# Mutating a minibinder against prophage minor tail protein Z

The target is prophage minor tail protein Z (GPZ).

Target sequence: MIGVKVEATGINEVINTLGKYESELPSCISRAINRSLEMVKTEQIRKTTESYFAQKSKLLSSVNVFKTSKSNLTGSIISNGRVIGLDHFKLNPKTRTKGKIVQTAVKKGGYKSLPNAFIAYKNGHLGAFERTGKFITKNGRKRETIKRLMSVSAPQMLGNLSILEYLQGYADEKFRMRLEHEINRVIGV

Starting binder: MSVKERARDQLLAFLFELHDGRSAGARRYPADRGARLELPSDQDPDELRRARRAFARRLRARLEAEA

A model of the two together, with the target as the first chain:
């Protein structure tokens, strides 16, 4: 009897305390999400540079964080960008060198050979190029056109499925951690 | 354990349950568009309030049945 009454009293106080903090919950959730978004963005870039020879600054410039508010408790990280030239990754040789096959590395794990490619400067920029087999007439002369060789975009690298799978777990862990922090702060424990 | 600490634990259990039920996770657009990573969230404040009250009712029933 006495033990049951103590349990019932404790139950009522717990339920009443839950009600006291109801109006604080959207703010707590919002702050937890927004803090977690910053941590996840940093980790996403870190994991991407572990797998790709992409520059951190290039990845970072592609990323926009859409923070949540009390009225919209959804936060997101969105990367946008077009495919990136191979010259932004590993190239060997770095200058036009007769007799050498161009090698490139976009992902860490080794070079790939591009036997039809050549290194050139065009419009002041170093690039890897390939002849198209198509000709145009320029200044009375027939010239074969070239195309700049491209690789992946920042969204393709940041959106690598293995990286996203890892980030789902990381995001869940950080959100739980930040949510506990916010609740402890509000309740005062 | 204090009443405040018990209430905090139950509030966290509610919020983690809500988070698990809304595991939206990471999303990827096709490679020629953007990539999106979305953190799970509640839908709106009124729905959050209703879910919390439903949780509180379930919790009371559970604790009373265990006593």
């Amino acid at each position: 009897m006495i033990g049951v009454k103590v349990e019932a009293t404790g139950i009522n106080e717990v339920i009443n305390t839950l009600g006291k903090y109801e109006s604080e919950l959207p703010s707590c959730i919002s702050r937890a999400i927004n803090r977690s978004l910053e941590m996840v963005k940093t980790e996403q870039i870190r994991k991407t540079t572990e797998s790709y020879f992409a520059q951190k600054s290039k990845l970072l410039s592609s990323v926009n964080v859409f923070k949540t508010s009390k009225s919209n408790l959804t936060g997101s990280i969105i990367s946008n960008g077009r495919v990136i030239g191979l010259d932004h990754f590993k190239l060997n040789p770095k200058t036009r060198t007769k007799g050498k096959i161009v090698q490139t590395a976009v992902k860490k794990g080794g070079y790939k050979s591009l036997p039809n490619a050549f290194i050139a400067y065009k419009n002041g920029h170093l690039g890897a190029f390939e002849r198209t087999g198509k000709f145009i007439t320029k200044n009375g002369r027939k010239r074969e056109t070239i195309k700049r060789l491209m690789s992946v975009s920042a969204p393709q690298m940041l959106g690598n499925l293995s990286i996203l799978e890892y980030l789902q777990g990381y995001a869940d862990e950080k959100f739980r951690m930040r949510l506990e922090h916010e609740i402890n702060r509000v309740i005062g424990v | 354990m204090s009443v405040k600490e018990r209430a905090r634990d139950q509030l966290l259990a509610f919020l983690f349950e809500l988070h698990d039920g809304r595991s939206a996770g990471a999303r990827r657009y096709p490679a020629d568009r953007g990539a999106r990573l979305e953190l799970p969230s509640d839908q709106d404040p009124d729905e959050l309030r209703r879910a919390r009250r439903a949780f509180a009712r379930r919790l009371r029933a559970r604790l009373e049945a265990e006593a």

Every structure and binding outcome here was predicted by computation, and none was measured.

## Step 1: Leu15 to Pro

Leu15 to Pro reduced predicted target engagement relative to the starting binder, our first working design. In the binder's first helix, Leu15 had rested against target Leu179 and Ile183, and the variant could not be placed reliably. Proline probably both removed hydrophobic packing and disturbed the helix.

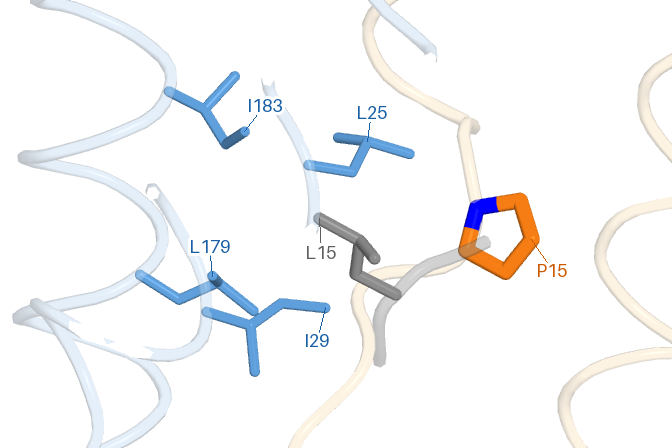
Leu15 to Pro, overlaid on the earlier pose, with the old side chain gray, the new one orange, and target Leu25, Ile29, Leu179 and Ile183 blue. Dashes in these pictures mark polar contacts in a single prediction; the text goes by what most predictions agree on, which may be fewer bonds.

## Step 2: Phe14 to Ile

With Phe14 to Ile in place, predicted binding was weaker than for the working design. This first-helix residue had only grazed target Leu25, which hardly explains why the variant had no dependable pose. The ring may have supported the binder's own fold.

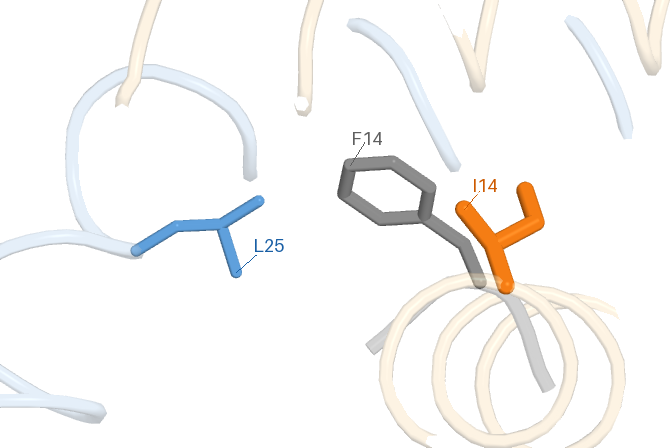
Phe14 to Ile beside target Leu25.

## Step 3: Leu39 to Gln

Leu39 to Gln brought a predicted loss in complex formation. On the binder's second strand, Leu39 had packed against target Ile33, Ser36, Leu37 and Ala171 while hydrogen bonding to Gly75, backbone to backbone. No convincing pose emerged with glutamine, whose polar amide probably suited this largely hydrophobic pocket poorly.

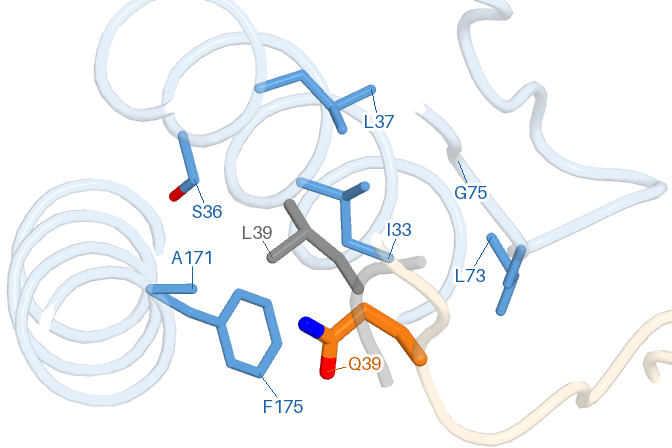
Leu39 to Gln, overlaid on the earlier pose, among target residues including Ile33, Leu37 and Ala171.

## Step 4: Val3 to Ile

The Val3 to Ile variant showed essentially unchanged predicted binding. Near the start of the first helix, both side chains leaned on target Glu13, so the extra carbon apparently added little. The working design kept valine.

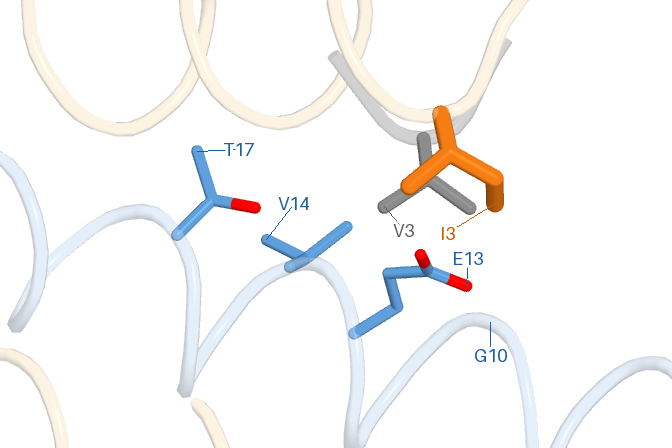
Val3 to Ile near target Glu13, Val14 and Thr17.

## Step 5: Arg49 to Lys

Arg49 to Lys left predicted engagement comparable to the working design and was not kept. On the second helix, lysine still lay against target Glu22 but lost arginine's salt bridge to it, while binder Arg28 gained contact with target Leu161. The bridge seemed dispensable, perhaps because binder Arg52 also paired with Glu22.

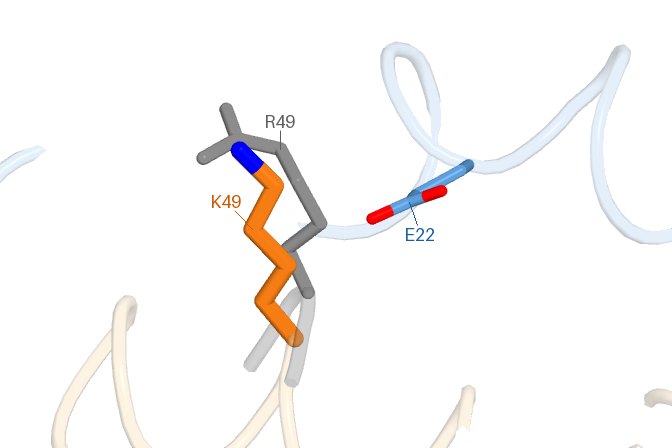
Arg49 to Lys beside target Glu22.

## Step 6: Leu12 to Arg

With Leu12 to Arg, binding was predicted to be weaker. Leu12, in the first helix, had packed against target Glu180 and Ile183, and the variant's placement was uncertain. Although arginine might have paired with the glutamate, nonpolar packing against the isoleucine apparently mattered more.

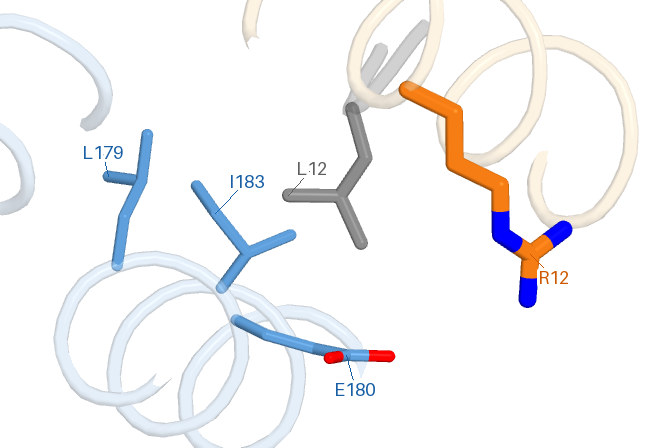
Leu12 to Arg beside target Leu179, Glu180 and Ile183.

## Step 7: Phe16 to Glu and Ala35 to Asn

Phe16 to Glu with Ala35 to Asn made no real difference to predicted complex formation, and neither was kept. In the first helix, Glu16 traded packing on target Arg176 and Leu179 for a salt bridge to Arg176. On the second strand, Asn35 retained the backbone bond to target Ser79, hydrogen bonded to the Pro155 backbone instead of packing there, and reached Gly159.

Binder His19 and Asp20 meanwhile lost their polar links to target Asp172 and Arg176, while new packing appeared elsewhere. Gains and losses may have cancelled.

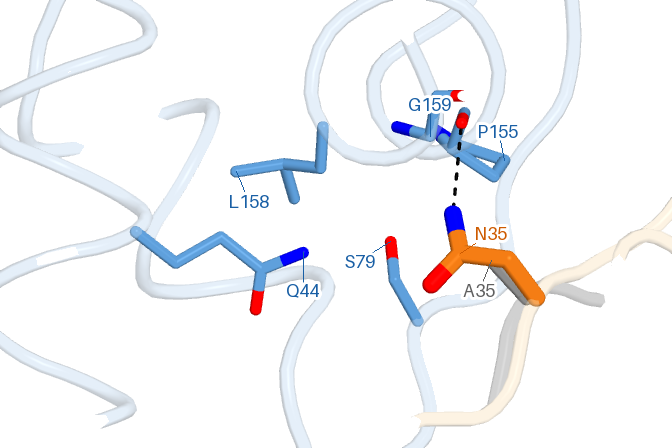
Ala35 to Asn near target Ser79, Pro155 and Gly159.

## Step 8: Val3 to His

The Val3 to His variant showed poorer predicted binding. Valine had touched target Glu13, whereas histidine yielded no trustworthy pose. Since isoleucine was tolerated, this site may prefer an aliphatic side chain to a polar ring.

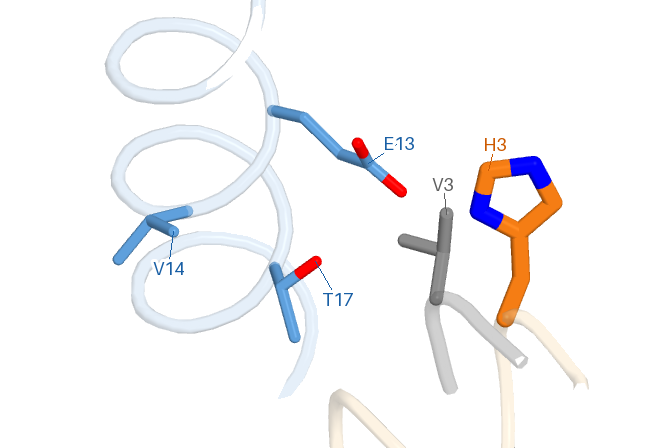
Val3 to His near target Glu13, Val14 and Thr17.

## Step 9: Phe16 to Arg and Arg28 to Lys

Phe16 to Arg with Arg28 to Lys gave comparable predicted engagement, so the working design stood. Arg16 gave up the packing on target Arg176 and Leu179 and found no stable partner. On the first strand, Lys28 settled against target Gly159, which arginine had only brushed. Binder His19 and Asp20 again lost their polar links as packing grew elsewhere. Together with step 7, this suggested that Phe16 was replaceable.

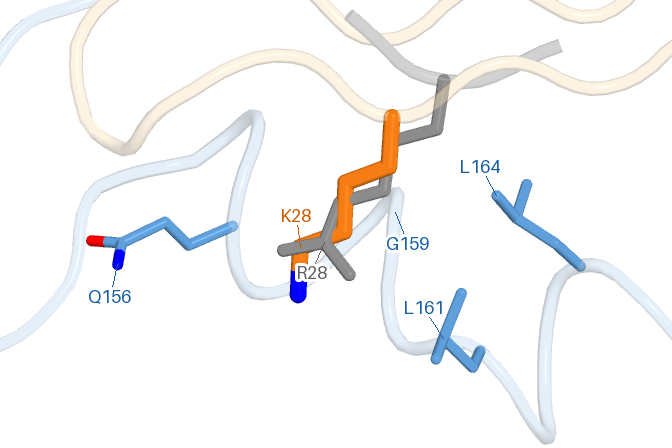
Arg28 to Lys near target Gln156, Gly159, Leu161 and Leu164.

## Step 10: Leu11 to Phe and Arg28 to Met

With Leu11 to Phe and Arg28 to Met, predicted binding was weaker, and the complex could not be modelled with confidence. First-helix Leu11 had nestled among target Leu18, Leu25 and Ile183, while Arg28 had been peripheral. A rigid ring may have crowded that pocket, but neither mutation was tested alone.

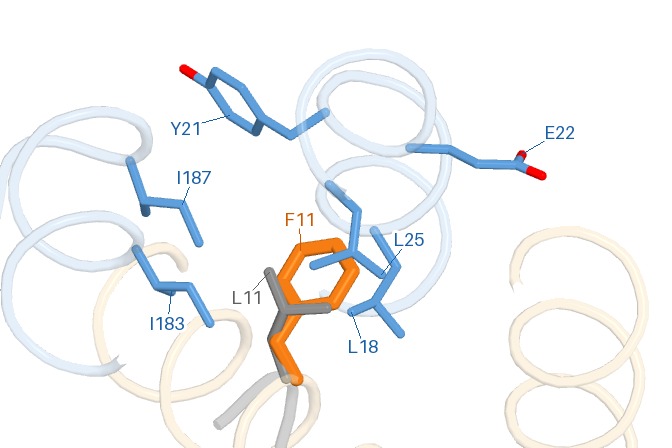
Leu11 to Phe among target residues including Leu18, Leu25 and Ile183.

## Step 11: Leu11 to Glu and Ala35 to Met

Leu11 to Glu with Ala35 to Met produced a predicted loss in complex formation, with no reliable pose. Glutamate put a charge where leucine had met the hydrophobic pocket, and methionine lengthened a side chain beside target Pro155. This pair alone could not separate their effects.

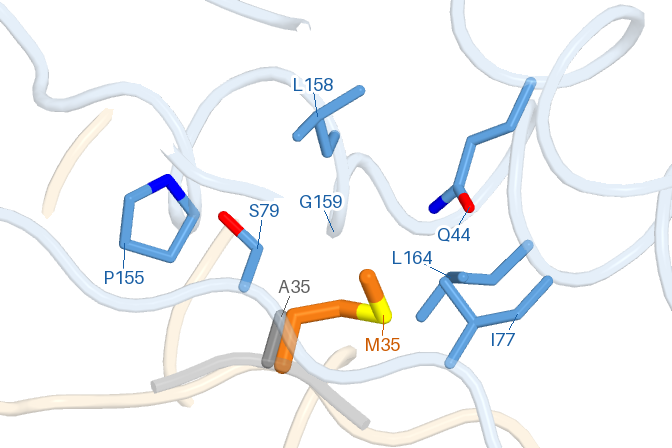
Ala35 to Met near target Ile77, Pro155 and Leu158.

## Step 12: Leu11 to Glu

The Leu11 to Glu variant showed poorer predicted binding, again without a settled pose. Burying a carboxylate among target Leu18, Leu25 and Ile183 was probably costly. This mutation could therefore account for step 11, leaving the effect of Met35 unknown.

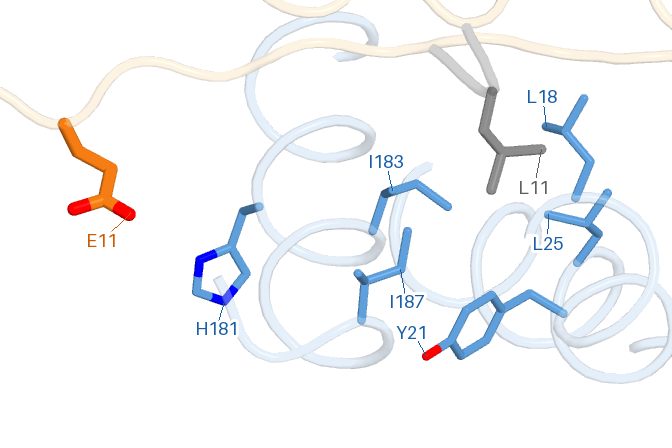
Leu11 to Glu, overlaid on the earlier pose, near target Leu18, Leu25 and Ile183.

## Step 13: Ala35 to Trp

Ala35 to Trp greatly improved predicted engagement, and this variant became the working design. Alanine had offered a backbone bond to target Ser79 and packing on Pro155. Tryptophan spread across target Gln44, Ile77, Ser79, Pro155, Leu158, Gly159 and Leu164. Its broad ring apparently filled a largely nonpolar hollow that alanine, and asparagine in step 7, had left partly empty. Elsewhere, binder Val3, Leu11 and Arg36 gained packing on target Val14, Tyr21 and Ser76, respectively.

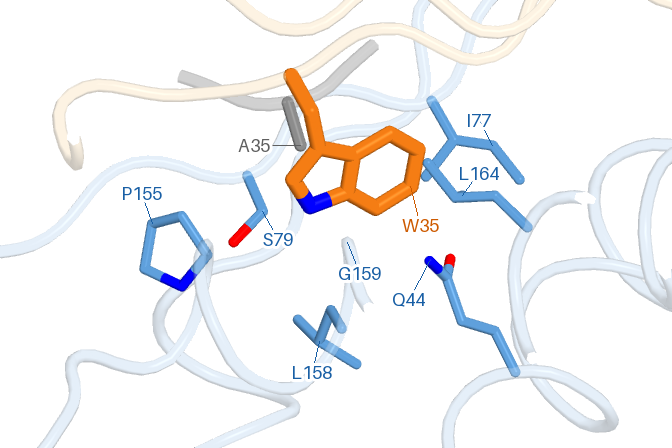
Ala35 to Trp among target residues including Ile77, Pro155, Leu158 and Leu164.

## Step 14: Lys4 to Phe and Ala7 to Met

With Lys4 to Phe and Ala7 to Met, predicted binding was far weaker than for the new working design. In the first helix, Lys4 had hydrogen bonded to the backbone of target Ile187 and packed on Ile187 and Val189, while Ala7 sat against Thr17. No credible pose remained. Losing lysine's hydrogen-bonding group, crowding alanine's site, or both could have been responsible.

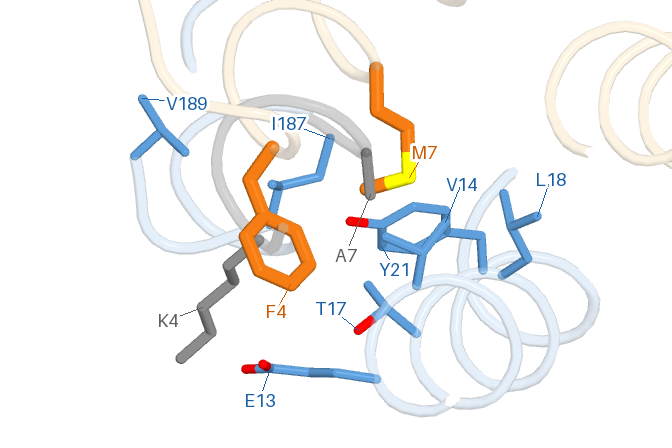
Lys4 to Phe and Ala7 to Met near target Thr17, Ile187 and Val189.

## Step 15: Val3 to Leu and Leu48 to Val

Val3 to Leu with Leu48 to Val led to a predicted loss in complex formation. Leu3 preserved the contacts with target Glu13 and Val14. On the second helix, the shorter Val48 kept target Ile29 but no longer reached Leu25 or Pro26. That lost packing was the likelier cause, though it was not isolated.

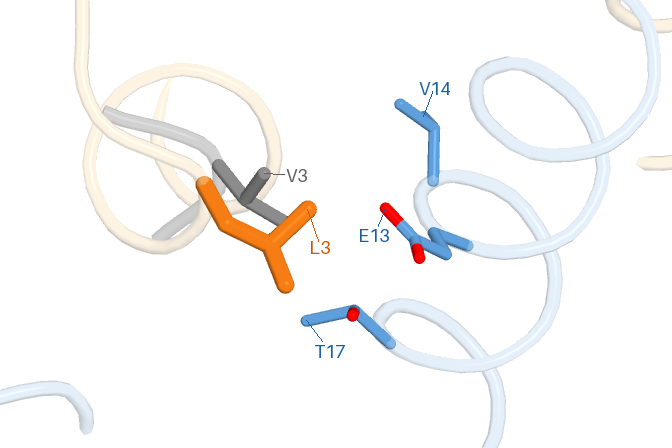
Val3 to Leu near target Glu13, Val14 and Thr17.

## Step 16: Ser23 to Val

The Ser23 to Val variant showed poorer predicted binding. This loop serine had hydrogen bonded to target Asp172, which valine, lacking a hydroxyl, scarcely touched. Binder Ala24 also lost its backbone bonds to target Gln168 and Asp172, and binder Leu11 lost contact with target Tyr21. Serine probably helped position the neighbouring backbone.

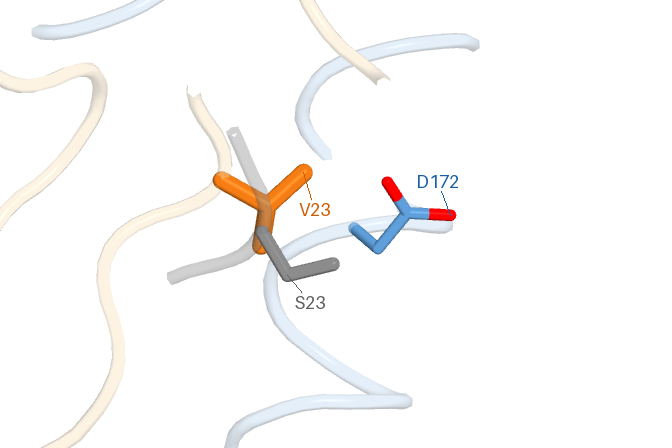
Ser23 to Val beside target Asp172.

## Step 17: Ala7 to Trp and Ala56 to Gln

Ala7 to Trp with Ala56 to Gln sharply reduced predicted engagement and left the pose unresolved. Ala7 had packed on target Thr17, while second-helix Ala56 had only skimmed target Ile15. As in step 14, a larger residue at position 7 accompanied a large loss. That suggested limited room, although a second mutation was present both times.

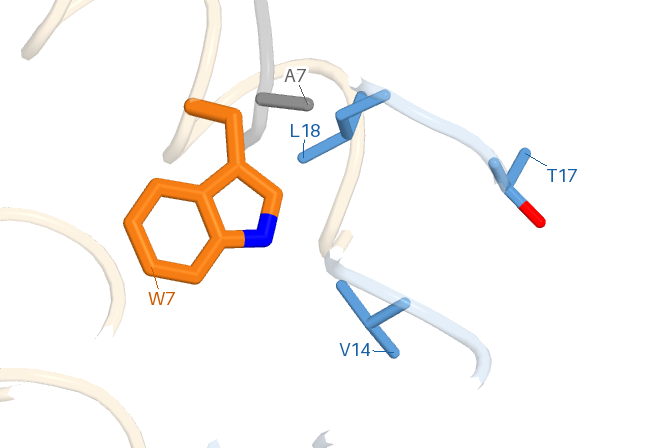
Ala7 to Trp near target Val14, Thr17 and Leu18.

## Step 18: Pro40 to Arg and Asp42 to Glu

With Pro40 to Arg and Asp42 to Glu, predicted binding was far stronger, and both entered the working design. At the end of the second strand, Pro40 had packed on target Phe175, whereas Arg40 lay against Thr74. In the following loop, Asp42 had grazed target Thr74, and Glu42 grazed Leu73.

Binder Ser23 gained packing on target Phe175 and a backbone bond to Asp172. Binder Ala26 took over Ala24's backbone bond to target Gln168, and binder Leu48 lost contact with target Leu25. The mutated side chains' own contacts hardly explain so large a gain. Removing proline may have let the backbone settle, but neither mutation can be credited alone.

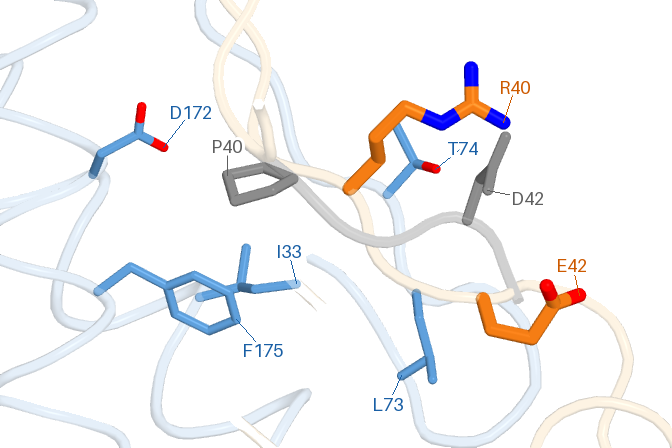
Pro40 to Arg and Asp42 to Glu near target Leu73, Thr74 and Phe175.

## The final design

The best design overall carried Ala35 to Trp, Pro40 to Arg and Asp42 to Glu. Its interface was modelled with confidence, and its predicted binding was far better than the starting binder's.

Final binder: MSVKERARDQLLAFLFELHDGRSAGARRYPADRGWRLELRSEQDPDELRRARRAFARRLRARLEAEA

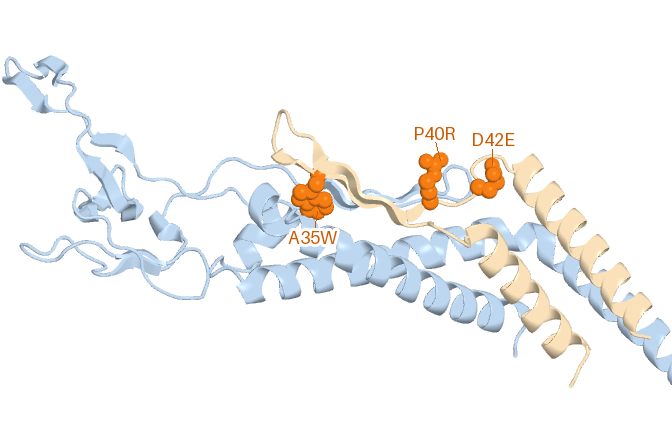
The final complex, with the target pale blue, the binder pale orange and the mutated side chains as orange spheres.

## What this target wants from a binder

The predictions favored leucines at binder positions 11, 12 and 15, covering the hydrophobic surface around target Leu18, Leu25, Leu179 and Ile183. They also favored a strand paired with the target backbone at Gly75, Ile77 and Ser79, carrying a large aromatic at position 35 and leucine at 39. Arg40 and Glu42 were favored as a pair.

Around these anchors, the models supported keeping Phe14, a small aliphatic residue at 3 and a hydrogen-bonding serine at 23. Evidence for Lys4, a small residue at 7 and leucine at 48 came only from paired mutations. Positions 16 and 49 appeared more forgiving.

The predictions argued against charged or polar side chains at the hydrophobic anchors, proline within the first helix and, more tentatively, extra bulk at positions 7 and 11.